Side-chain replacements in an antibody Fv against a SiaC family protein

Target, a SiaC family regulatory phosphoprotein domain-containing protein: MEKIYIEPTRYTPEIYLDPDKGIISLKGKSYPENTFEFYEPIMKWIKEYSKNPKDTTTVNMEIVYFNSSTSKLFFNLLDILDEMRDKSKVIVNWIYDKENENAKEAGEDFVEDFPEMDIRLVEKDSLND

Starting antibody Fv: VH: QVQLQESGPGLVKPSETLSLTCTVSGFSLKYLIAHWVRQAPGKGLEWLGVIIGQEITAYNTPFTSRLTISVDTSKNQFSLKLSSVTAADTAVYYCARFRHDYIEHWGQGTLVTVSS VL: EIVLTQSPDFQSVTPKEKVTITCRASQSVDTFVHWYQQKPDQSPKLLIKHTSKLASGIPSRFSGSGSGTDFTLTINSLEAEDAATYYCQQNLGFKFTFGQGTKLEIK

This is the structural model for those sequences.
């Protein structure tokens, strides 16, 4: 499998997918004009990776703002990762700024929706620019 | 507990600019996702626009040429300016805080009348 | 633009009745429909989120269902305080739309 890197834009996150290290990383803002089109190659990669994952898979999600279609997309992504737990130790780091109440609340909702997953709410200080 | 309160003049003359402020407490404006919604007397809710953080705005199509939504973090306020108003812009104006997918917190609303 | 059409516009209802309000979208909005209750001279209040999930503090006599283009708000055994105007709202993308509203009055 190939490594994927996608540069961040004003409306889309930085994407880093590393099959050799078992890393799935999303960072930034997610308000794509067409959520399906933007995330299609990423979801395809994750599904393929889940067939033969590394012993440990680390997922880093640091999303500042996201729309409803992205919220559903993240639920589907987490669902794949939840099913992958029979083959890989999956650690999901939901990373949010201390002052970002919306991001914190979203992370808490994912913890509630996926009670068997190791989803870690990782709070950052707002002054670490 | 998030609280939002609209303020501004209750009367605006036709062709002038309607200017409203929403004061926010219990939530950091740095990451605010906030909406303006209005309701003409006896009518339904009409979405005006959203500001996401301090940089991304989206406006309802009929208002794109007349509407500006902005944030002032030093005052814990975000604001609405609607230019070239007519009697059709008479409404109760609400500010509202958005939690991802839905509006969770509404201000009390402020009536703005457009009249000579 | 996604248009939401509610039915009926108005209904005069008797306490204890079951009330059904529909919301139809002009194109699929998946499950991204929310319902708000607005009592006279008050701000709207979130009632149901994501089609069927009750908001905090909302009585269990309220329920929601649907997907795609057709959505329903149901009030099981209506109470007098449920006299209000009800709005559906969608936010599939960046831009919101509201239904035109359904006013319930107690007969």
């Amino acid at each position: 499998m190939e490594k994927i890197y996608i540069e961040p834009t004003r409306y889309t996150p930085e994407i880093y997918l590393d099959p050799d290290k078992g890393i799935i990383s999303l960072k930034g803002k997610s308000y794509p004009e067409n959520t399906f089109e933007f995330y299609e190659p990423i979801m395809k990669w994750i599904k393929e990776y889940s067939k033969n994952p590394k012993d440990t898979t680390t997922v880093n999600m640091e999303i500042v703002y996201f729309n409803s279609s992205t919220s559903k997309l993240f639920f589907n992504l987490l669902d794949i990762l939840d099913e992958m737990r029979d083959k890989s130790k999956v650690i999901v780091n939901w990373i949010y700024d201390k002052e970002n109440e919306n991001a914190k609340e979203a992370g808490e909702d994912f913890v509630e929706d996926f009670p068997e997953m190791d989803i870690r709410l990782v709070e950052k200080d707002s002054l670490n620019d | 507990q998030v609280q939002l309160q609209e303020s501004g003049p209750g009367l605006v003359k036709p062709s002038e600019t309607l200017s409203l402020t929403c004061t926010v407490s219990g939530f950091s404006l740095k990451y605010l996702i906030a909406h303006w919604v209005r309701q003409a007397p006896g009518k339904g809710l009409e979405w005006l626009g959203v500001i996401i953080g301090q940089e991304i705005t989206a406006y309802n199509t009929p208002f794109t040429s007349r509407l500006t939504i902005s944030v002032d973090t030093s005052k814990n306020q975000f604001s609405l300016k609607l230019s070239s108003v007519t009697a059709a812009d008479t409404a109760v104006y609400y500010c509202a805080r958005f939690r991802h997918d839905y509006i969770e917190h509404w201000g009390q609303g402020t009536l703005v009348t457009v009249s000579s | 633009e996604i248009v939401l059409t509610q039915s009926p516009d108005f209904q005069s209802v008797t306490p204890k009745e079951k009330v059904t309000i529909t919301c139809r979208a002009s194109q699929s909005v998946d499950t991204f429909v929310h319902w708000y209750q607005q009592k006279p001279d008050q701000s709207p209040k979130l009632l149901i989120k994501h089609t069927s999930k009750l908001a905090s503090g909302i009585p269990s006599r309220f329920s929601g269902s649907g997907s795609g283009t057709d959505f329903t708000l149901t009030i099981n055994s209506l109470e007098a305080e449920d006299a209000a105007t009800y709005y559906c709202q969608q936010n599939l993308g960046f831009k919101f739309t509201f239904g035109q509203g359904t006013k319930l009055e107690i007969k």

The target site combines loops bearing Tyr11, Tyr31 and Tyr65, a helical stretch with Ser68, Ser69 and Lys72, and an acidic region running from Asp97 to Asp109. Binder residues are marked VH or VL, and numbering is sequential along each chain. Every structure and binding outcome here is a computational estimate, and none has been measured. Each variant is compared with the parent sequence, meaning the best design up to that point.

If the parent sequence acquires VL Asn91→Ser, which way is binding predicted to move?

Result: Probably nowhere, so asparagine stays. Both residues hydrogen-bond to target Ser68, including through the backbone, which suggests that either small polar side chain can fill this role. Some VH contacts rearrange around target Tyr65 and the acidic region, with no apparent net effect.

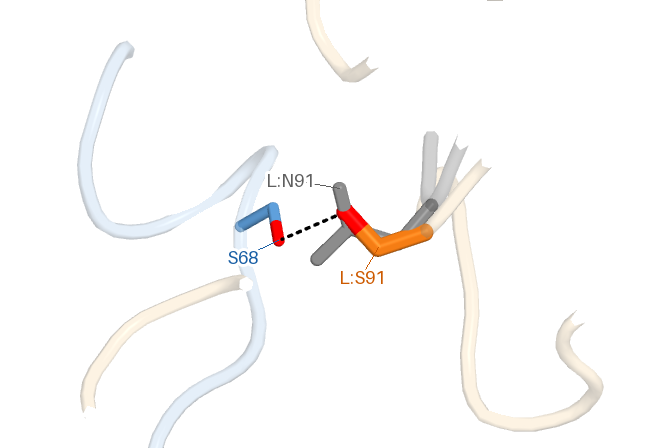
VL Asn91→Ser beside target Ser68, with the old side chain in gray, the new one in orange and the target's residues in blue. Dashes in these pictures mark polar contacts in a single prediction; the text counts only contacts that most of the models share.

Would the VH Phe27→Gln variant hurt the binder's grip on the target?

Result: No, predicted binding holds steady. The ring rests against target Glu101 and Asn102, whereas glutamine only grazes them. Aromatic packing on these polar residues seems to be worth little. The parent sequence is unchanged.

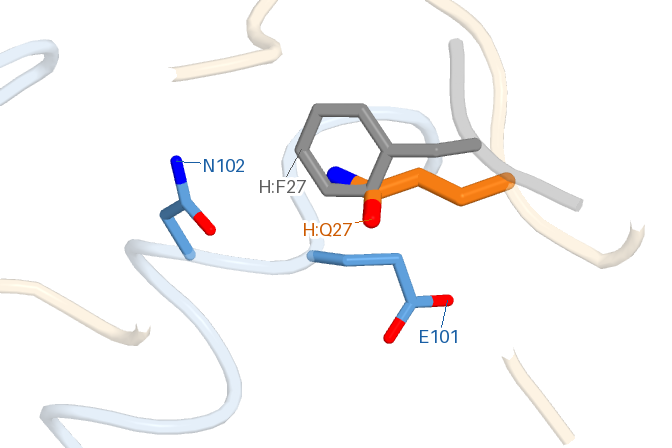
VH Phe27→Gln with target Glu101 and Asn102.

Gain, loss or no change from VH Ala58→Phe together with VH His100→Lys?

Result: A predicted gain, and both replacements are carried forward. VH Ala58 has no lasting contact, but phenylalanine reaches the rings of target Tyr11 and Tyr31. VH His100 lies against target Phe66 and Ala106; lysine instead lies along Glu105, makes a backbone hydrogen bond to Asn102 and forms a salt bridge with Asp109. Among other shifts, VH Arg97 switches its salt bridge from target Glu105 to Glu101. Aromatic packing and charge pairing are both plausible causes, and this variant cannot separate them.

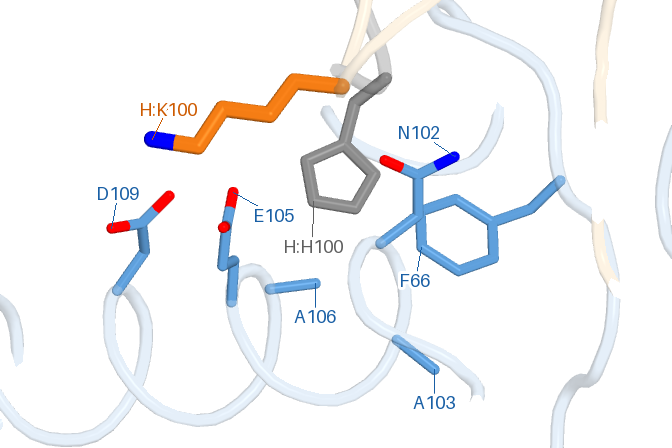
VH His100→Lys with target Phe66, Asn102, Glu105, Ala106 and Asp109.

Does VH Arg99→His give better affinity than the parent sequence has?

Result: No, computed affinity is about equal, and arginine remains. Its salt bridge to target Glu105 becomes a hydrogen bond, while the histidine ring adds packing against target Glu101 and Asn102. The new contacts may make up for the lost charge pair.

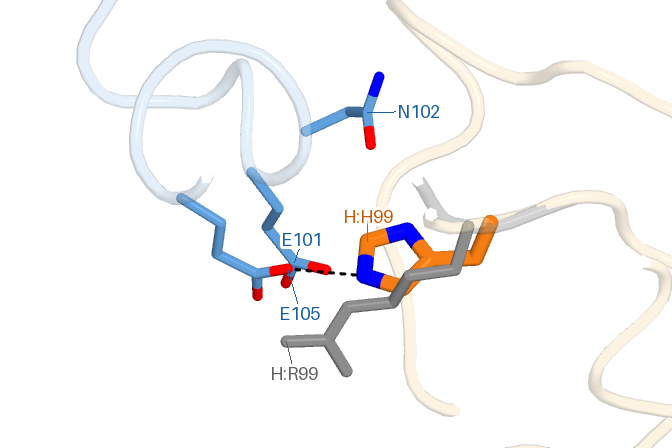
VH Arg99→His with target Glu101, Asn102 and Glu105.

How does VH Phe27→Lys combined with VH Tyr31→Arg look for binding?

Result: Very poor; predicted binding deteriorates sharply, and neither is kept. VH Tyr31 nestles among target Val64, Tyr65, Asp97, Glu99 and Asn100 and hydrogen-bonds to Asp97. In the variant the binder shifts position, and the arginine meets target Asn102, Glu105, Ala106 and Asp109 instead. VH Lys27 pairs with target Glu112, where phenylalanine only brushed Glu101. The new salt bridges apparently cannot replace the tyrosine's fit, though either replacement may contribute to the loss.

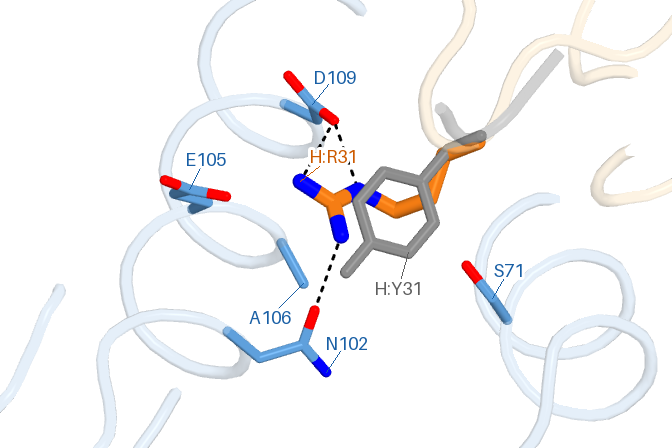
VH Tyr31→Arg, with the parent binder overlaid on the variant's pose, near target Ser71, Asn102, Glu105, Ala106 and Asp109.

Suppose the parent sequence takes on VH Phe58→Arg and VH Arg97→Tyr: where does predicted binding go?

Result: Downward, most likely, so both are dropped. Arginine at VH 58 still touches target Tyr11 but loses target Tyr31. Tyrosine at VH 97 exchanges a salt bridge with target Glu101 for a hydrogen bond to Asn102, and VL Asn91 loses a hydrogen bond to target Ser68. Any of these losses could account for the decline.

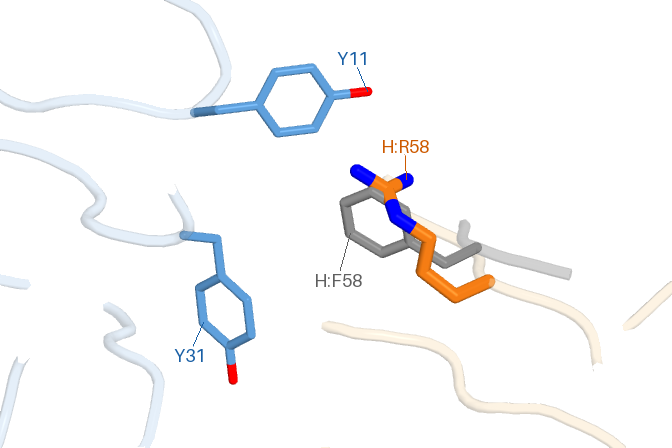
VH Phe58→Arg with target Tyr11 and Tyr31.

Would VH Ile56→Leu plus VH Lys100→Arg loosen the binder's hold?

Result: No, binding is expected to stay level, and the parent sequence stands. Leucine settles against target Tyr11 in place of isoleucine's contacts with target Arg10, Lys29 and Tyr31. Arginine preserves the lysine's interactions and adds packing on target Asn102 and a salt bridge to Glu105. In this pairing, the extra contacts bring no clear benefit.

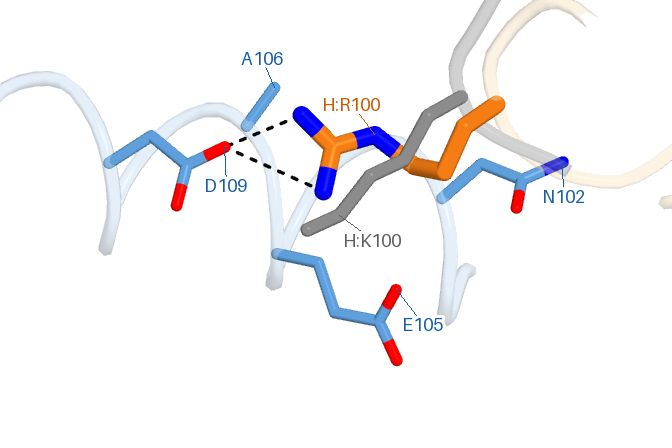
VH Lys100→Arg with target Asn102, Glu105, Ala106 and Asp109.

Is VH Glu55→Asp a gain, a loss or neither?

Result: No predicted change, and glutamate is retained. It only skims target Arg10, while the aspartate variant makes a backbone hydrogen bond there. The charge is conserved, and side-chain length appears to matter little.

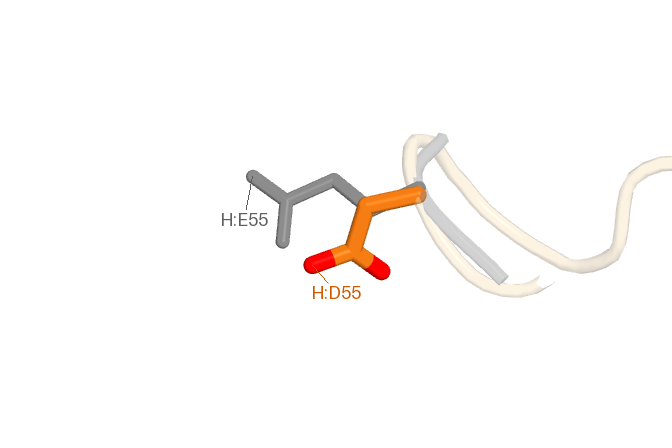
Close-up of VH Glu55→Asp.

Does the VH Tyr31→Lys variant have higher affinity than the parent sequence?

Result: No, its modelled affinity is far poorer, and tyrosine stays. Lysine still reaches target Tyr65, Asp97 and Asn100, but loses the packing on Val64 and Glu99 and the hydrogen bond to Asp97. This single replacement isolates the importance of VH Tyr31. Although the surroundings are acidic, they seem to suit a broad ring with a hydroxyl much better than a flexible, positively charged chain.

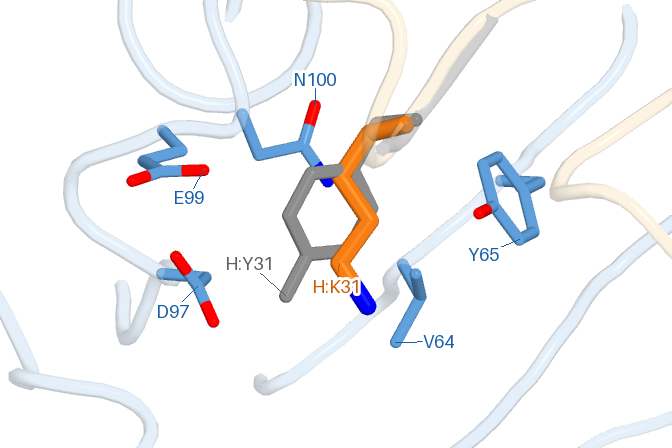
VH Tyr31→Lys with target Val64, Tyr65, Asp97, Glu99 and Asn100.

What is the outlook for binding with VH Gly53→Tyr and VH Glu55→Tyr?

Result: Poor; computed binding falls steeply, and the pair is discarded. VH Gly53 hardly meets target Tyr65, whereas tyrosine presses on Val64 and Tyr65 and hydrogen-bonds to the Val64 backbone. Meanwhile VH Tyr31 loses its own packing on target Tyr65, so the new ring may be crowding a more valuable one. VH Tyr55 finds no stable partner in place of glutamate's faint contact with target Arg10, and its share of the loss is unknown.

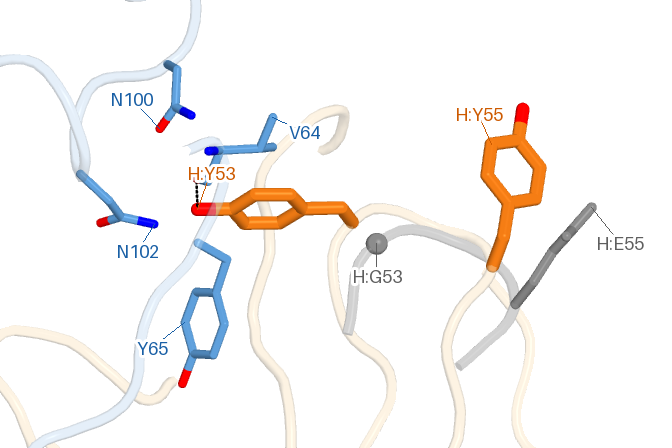
VH Gly53→Tyr and VH Glu55→Tyr with target Val64, Tyr65, Asn100 and Asn102.

If VH Phe98→Gln enters the parent sequence, in which direction is binding expected to move?

Result: Upward, most likely, and glutamine is carried forward. Both side chains make only glancing contact with target Asn102, so the direct contacts do not explain the gain. VH Ile56 picks up packing on target Tyr11, which may point to an indirect effect.

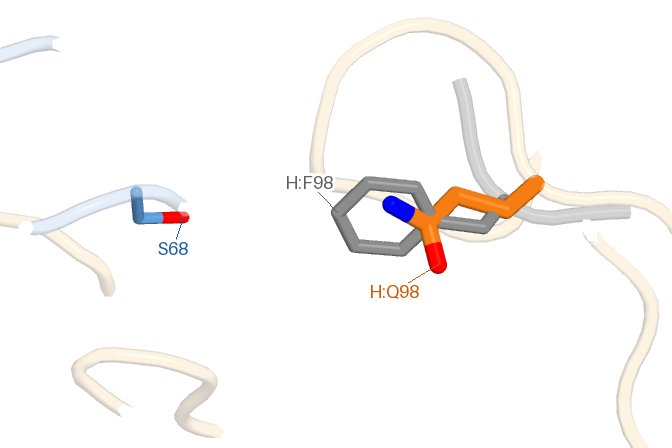
VH Phe98→Gln with target Ser68.

Would VH Lys100→Arg with VH Asp101→Leu weaken the binder's grip?

Result: No, it is predicted to improve it, and both join the parent sequence. Arginine keeps the salt bridge to target Asp109 and the backbone hydrogen bond to Asn102, and extends its packing from Glu105 to Asn102 and Ala106. Leucine gives up aspartate's hydrogen bond to target Ser68 but lies against both Asn67 and Ser68. Elsewhere, VH Lys30 loses a backbone hydrogen bond to target Tyr65. Removing a negative charge near an acidic surface may help. The same arginine brought no gain alongside VH Leu56, which hints at a role for VH Leu101, but neither replacement is tested alone.

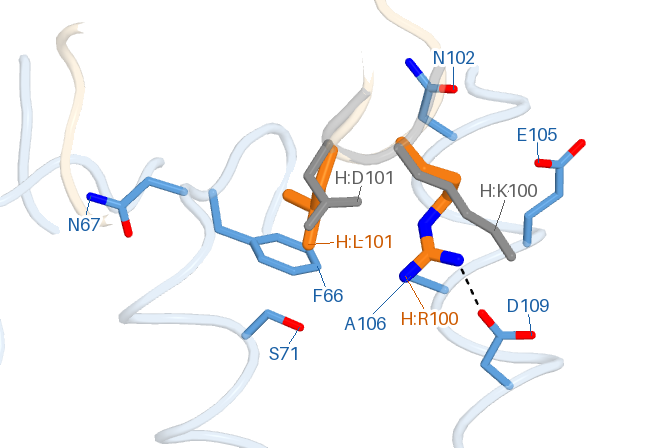
VH Lys100→Arg and VH Asp101→Leu with target Phe66, Asn67, Ser71, Asn102, Glu105, Ala106 and Asp109.

Gain, loss or no change from VH Glu55→Ile and VL Phe94→Tyr?

Result: No change in modelled binding, so neither is adopted. Both residues at VH 55 make a backbone hydrogen bond to target Arg10, which evidently does not require an acidic side chain. VL Phe94 leans on target Glu33, while tyrosine sits loosely near target Tyr31, Glu33 and Asn67 without gaining a hydrogen bond.

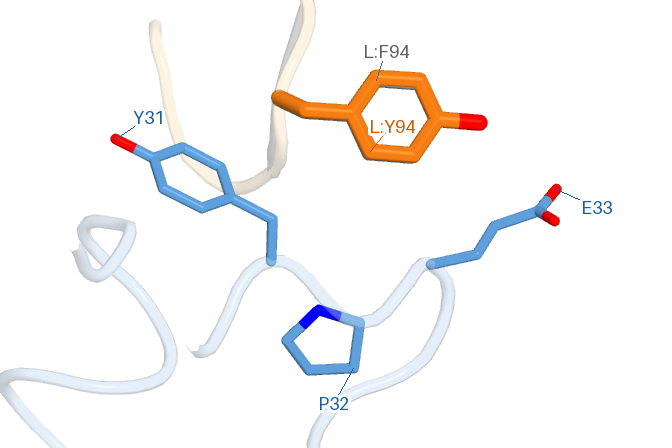
VL Phe94→Tyr with target Tyr31, Pro32 and Glu33.

Does VH Ser28→Asn raise affinity above that of the parent sequence?

Result: No, predicted affinity is much the same, and serine stays. Either residue makes only marginal contact with target Glu99, as might be expected at the rim of an interface.

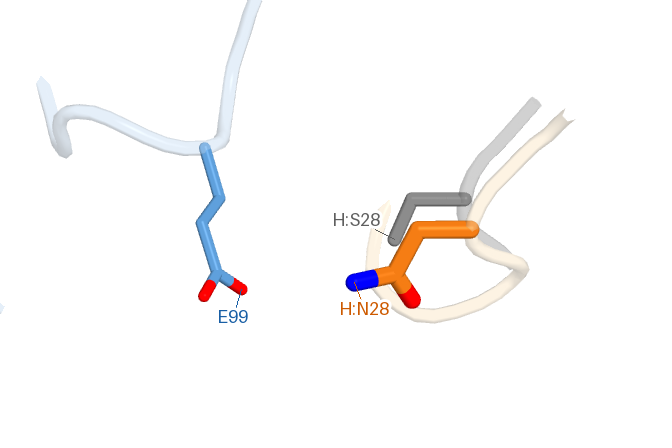
VH Ser28→Asn with target Glu99.

How does VL Phe94→Asn look for binding?

Result: Promising: computed binding improves, and the replacement is kept. In place of the ring's contact with target Glu33, asparagine hydrogen-bonds to the backbone of target Tyr31 and Pro32 and to Asn67, and also rests against that tyrosine. VH Leu101 loses its contact with target Asn67. A short amide can both donate and accept hydrogen bonds, and it probably fits these polar groups in a way that neither aromatic side chain does.

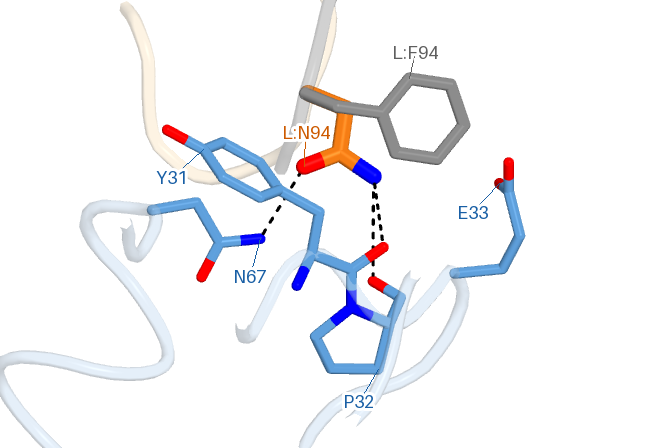
VL Phe94→Asn with target Tyr31, Pro32, Glu33 and Asn67.

Were the parent sequence to acquire VH Ile56→Leu alone, which way would predicted binding move?

Result: Probably neither way, and isoleucine remains. It contacts target Tyr11 and Lys29, while leucine contacts target Arg10, Tyr11 and Tyr31. This patch seems to accept either branched hydrophobic shape.

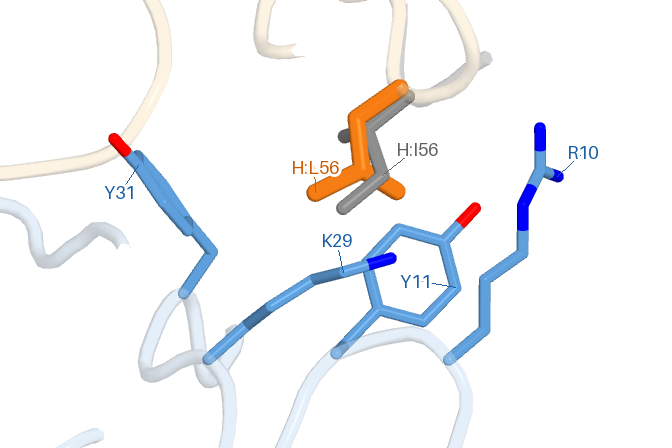
VH Ile56→Leu with target Arg10, Tyr11, Lys29 and Tyr31.

The best design overall carries VH Ala58→Phe, VH Phe98→Gln, VH His100→Arg (by way of lysine), VH Asp101→Leu and VL Phe94→Asn. It is predicted to bind far better than the starting Fv, and its interface is modelled with confidence.

Its sequence: VH: QVQLQESGPGLVKPSETLSLTCTVSGFSLKYLIAHWVRQAPGKGLEWLGVIIGQEITFYNTPFTSRLTISVDTSKNQFSLKLSSVTAADTAVYYCARQRRLYIEHWGQGTLVTVSS VL: EIVLTQSPDFQSVTPKEKVTITCRASQSVDTFVHWYQQKPDQSPKLLIKHTSKLASGIPSRFSGSGSGTDFTLTINSLEAEDAATYYCQQNLGNKFTFGQGTKLEIK

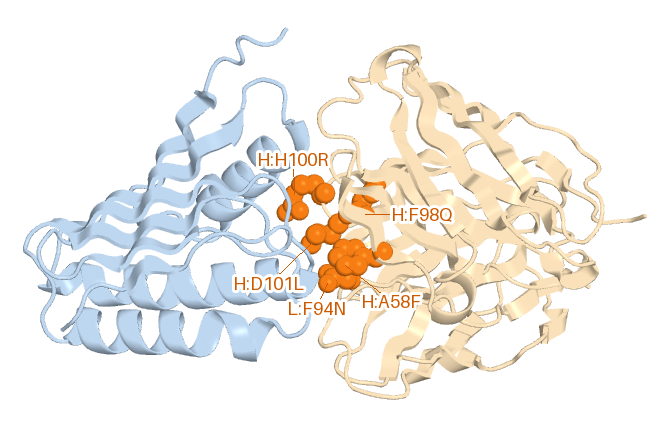
The whole final complex, with the target in pale blue, the binder in pale orange and the side chains that differ from the start as orange spheres.

Against this target, the predictions favor a tyrosine at VH 31, seated against target Val64 and Tyr65 and hydrogen-bonded to Asp97. They also favor a small amide at VL 94 to engage target Asn67 and the nearby loop backbone, and glutamine over phenylalanine at VH 98, for reasons that remain unclear. Single replacements support all three.

Paired replacements point to an aromatic ring at VH 58 against target Tyr11 and Tyr31, a long basic side chain at VH 100 reaching target Asp109, and leucine over aspartate at VH 101. In the final model, VL Asp30, Phe32, Asn91 and Leu92 also hold the target helix at Ser68, Ser69 and Lys72, though only VL 91 is varied.

The replacements tried at VH 28, 56 and 99 and VL 91 are tolerated, as are glutamine at VH 27 and aspartate at VH 55. The predictions argue most clearly against a basic residue at VH 31. With less certainty, they disfavor a bulky side chain at VH 53 and the joint loss of the VH 58 ring and VH 97 charge. Added positive charge appears useful only where it leaves the existing aromatic packing intact.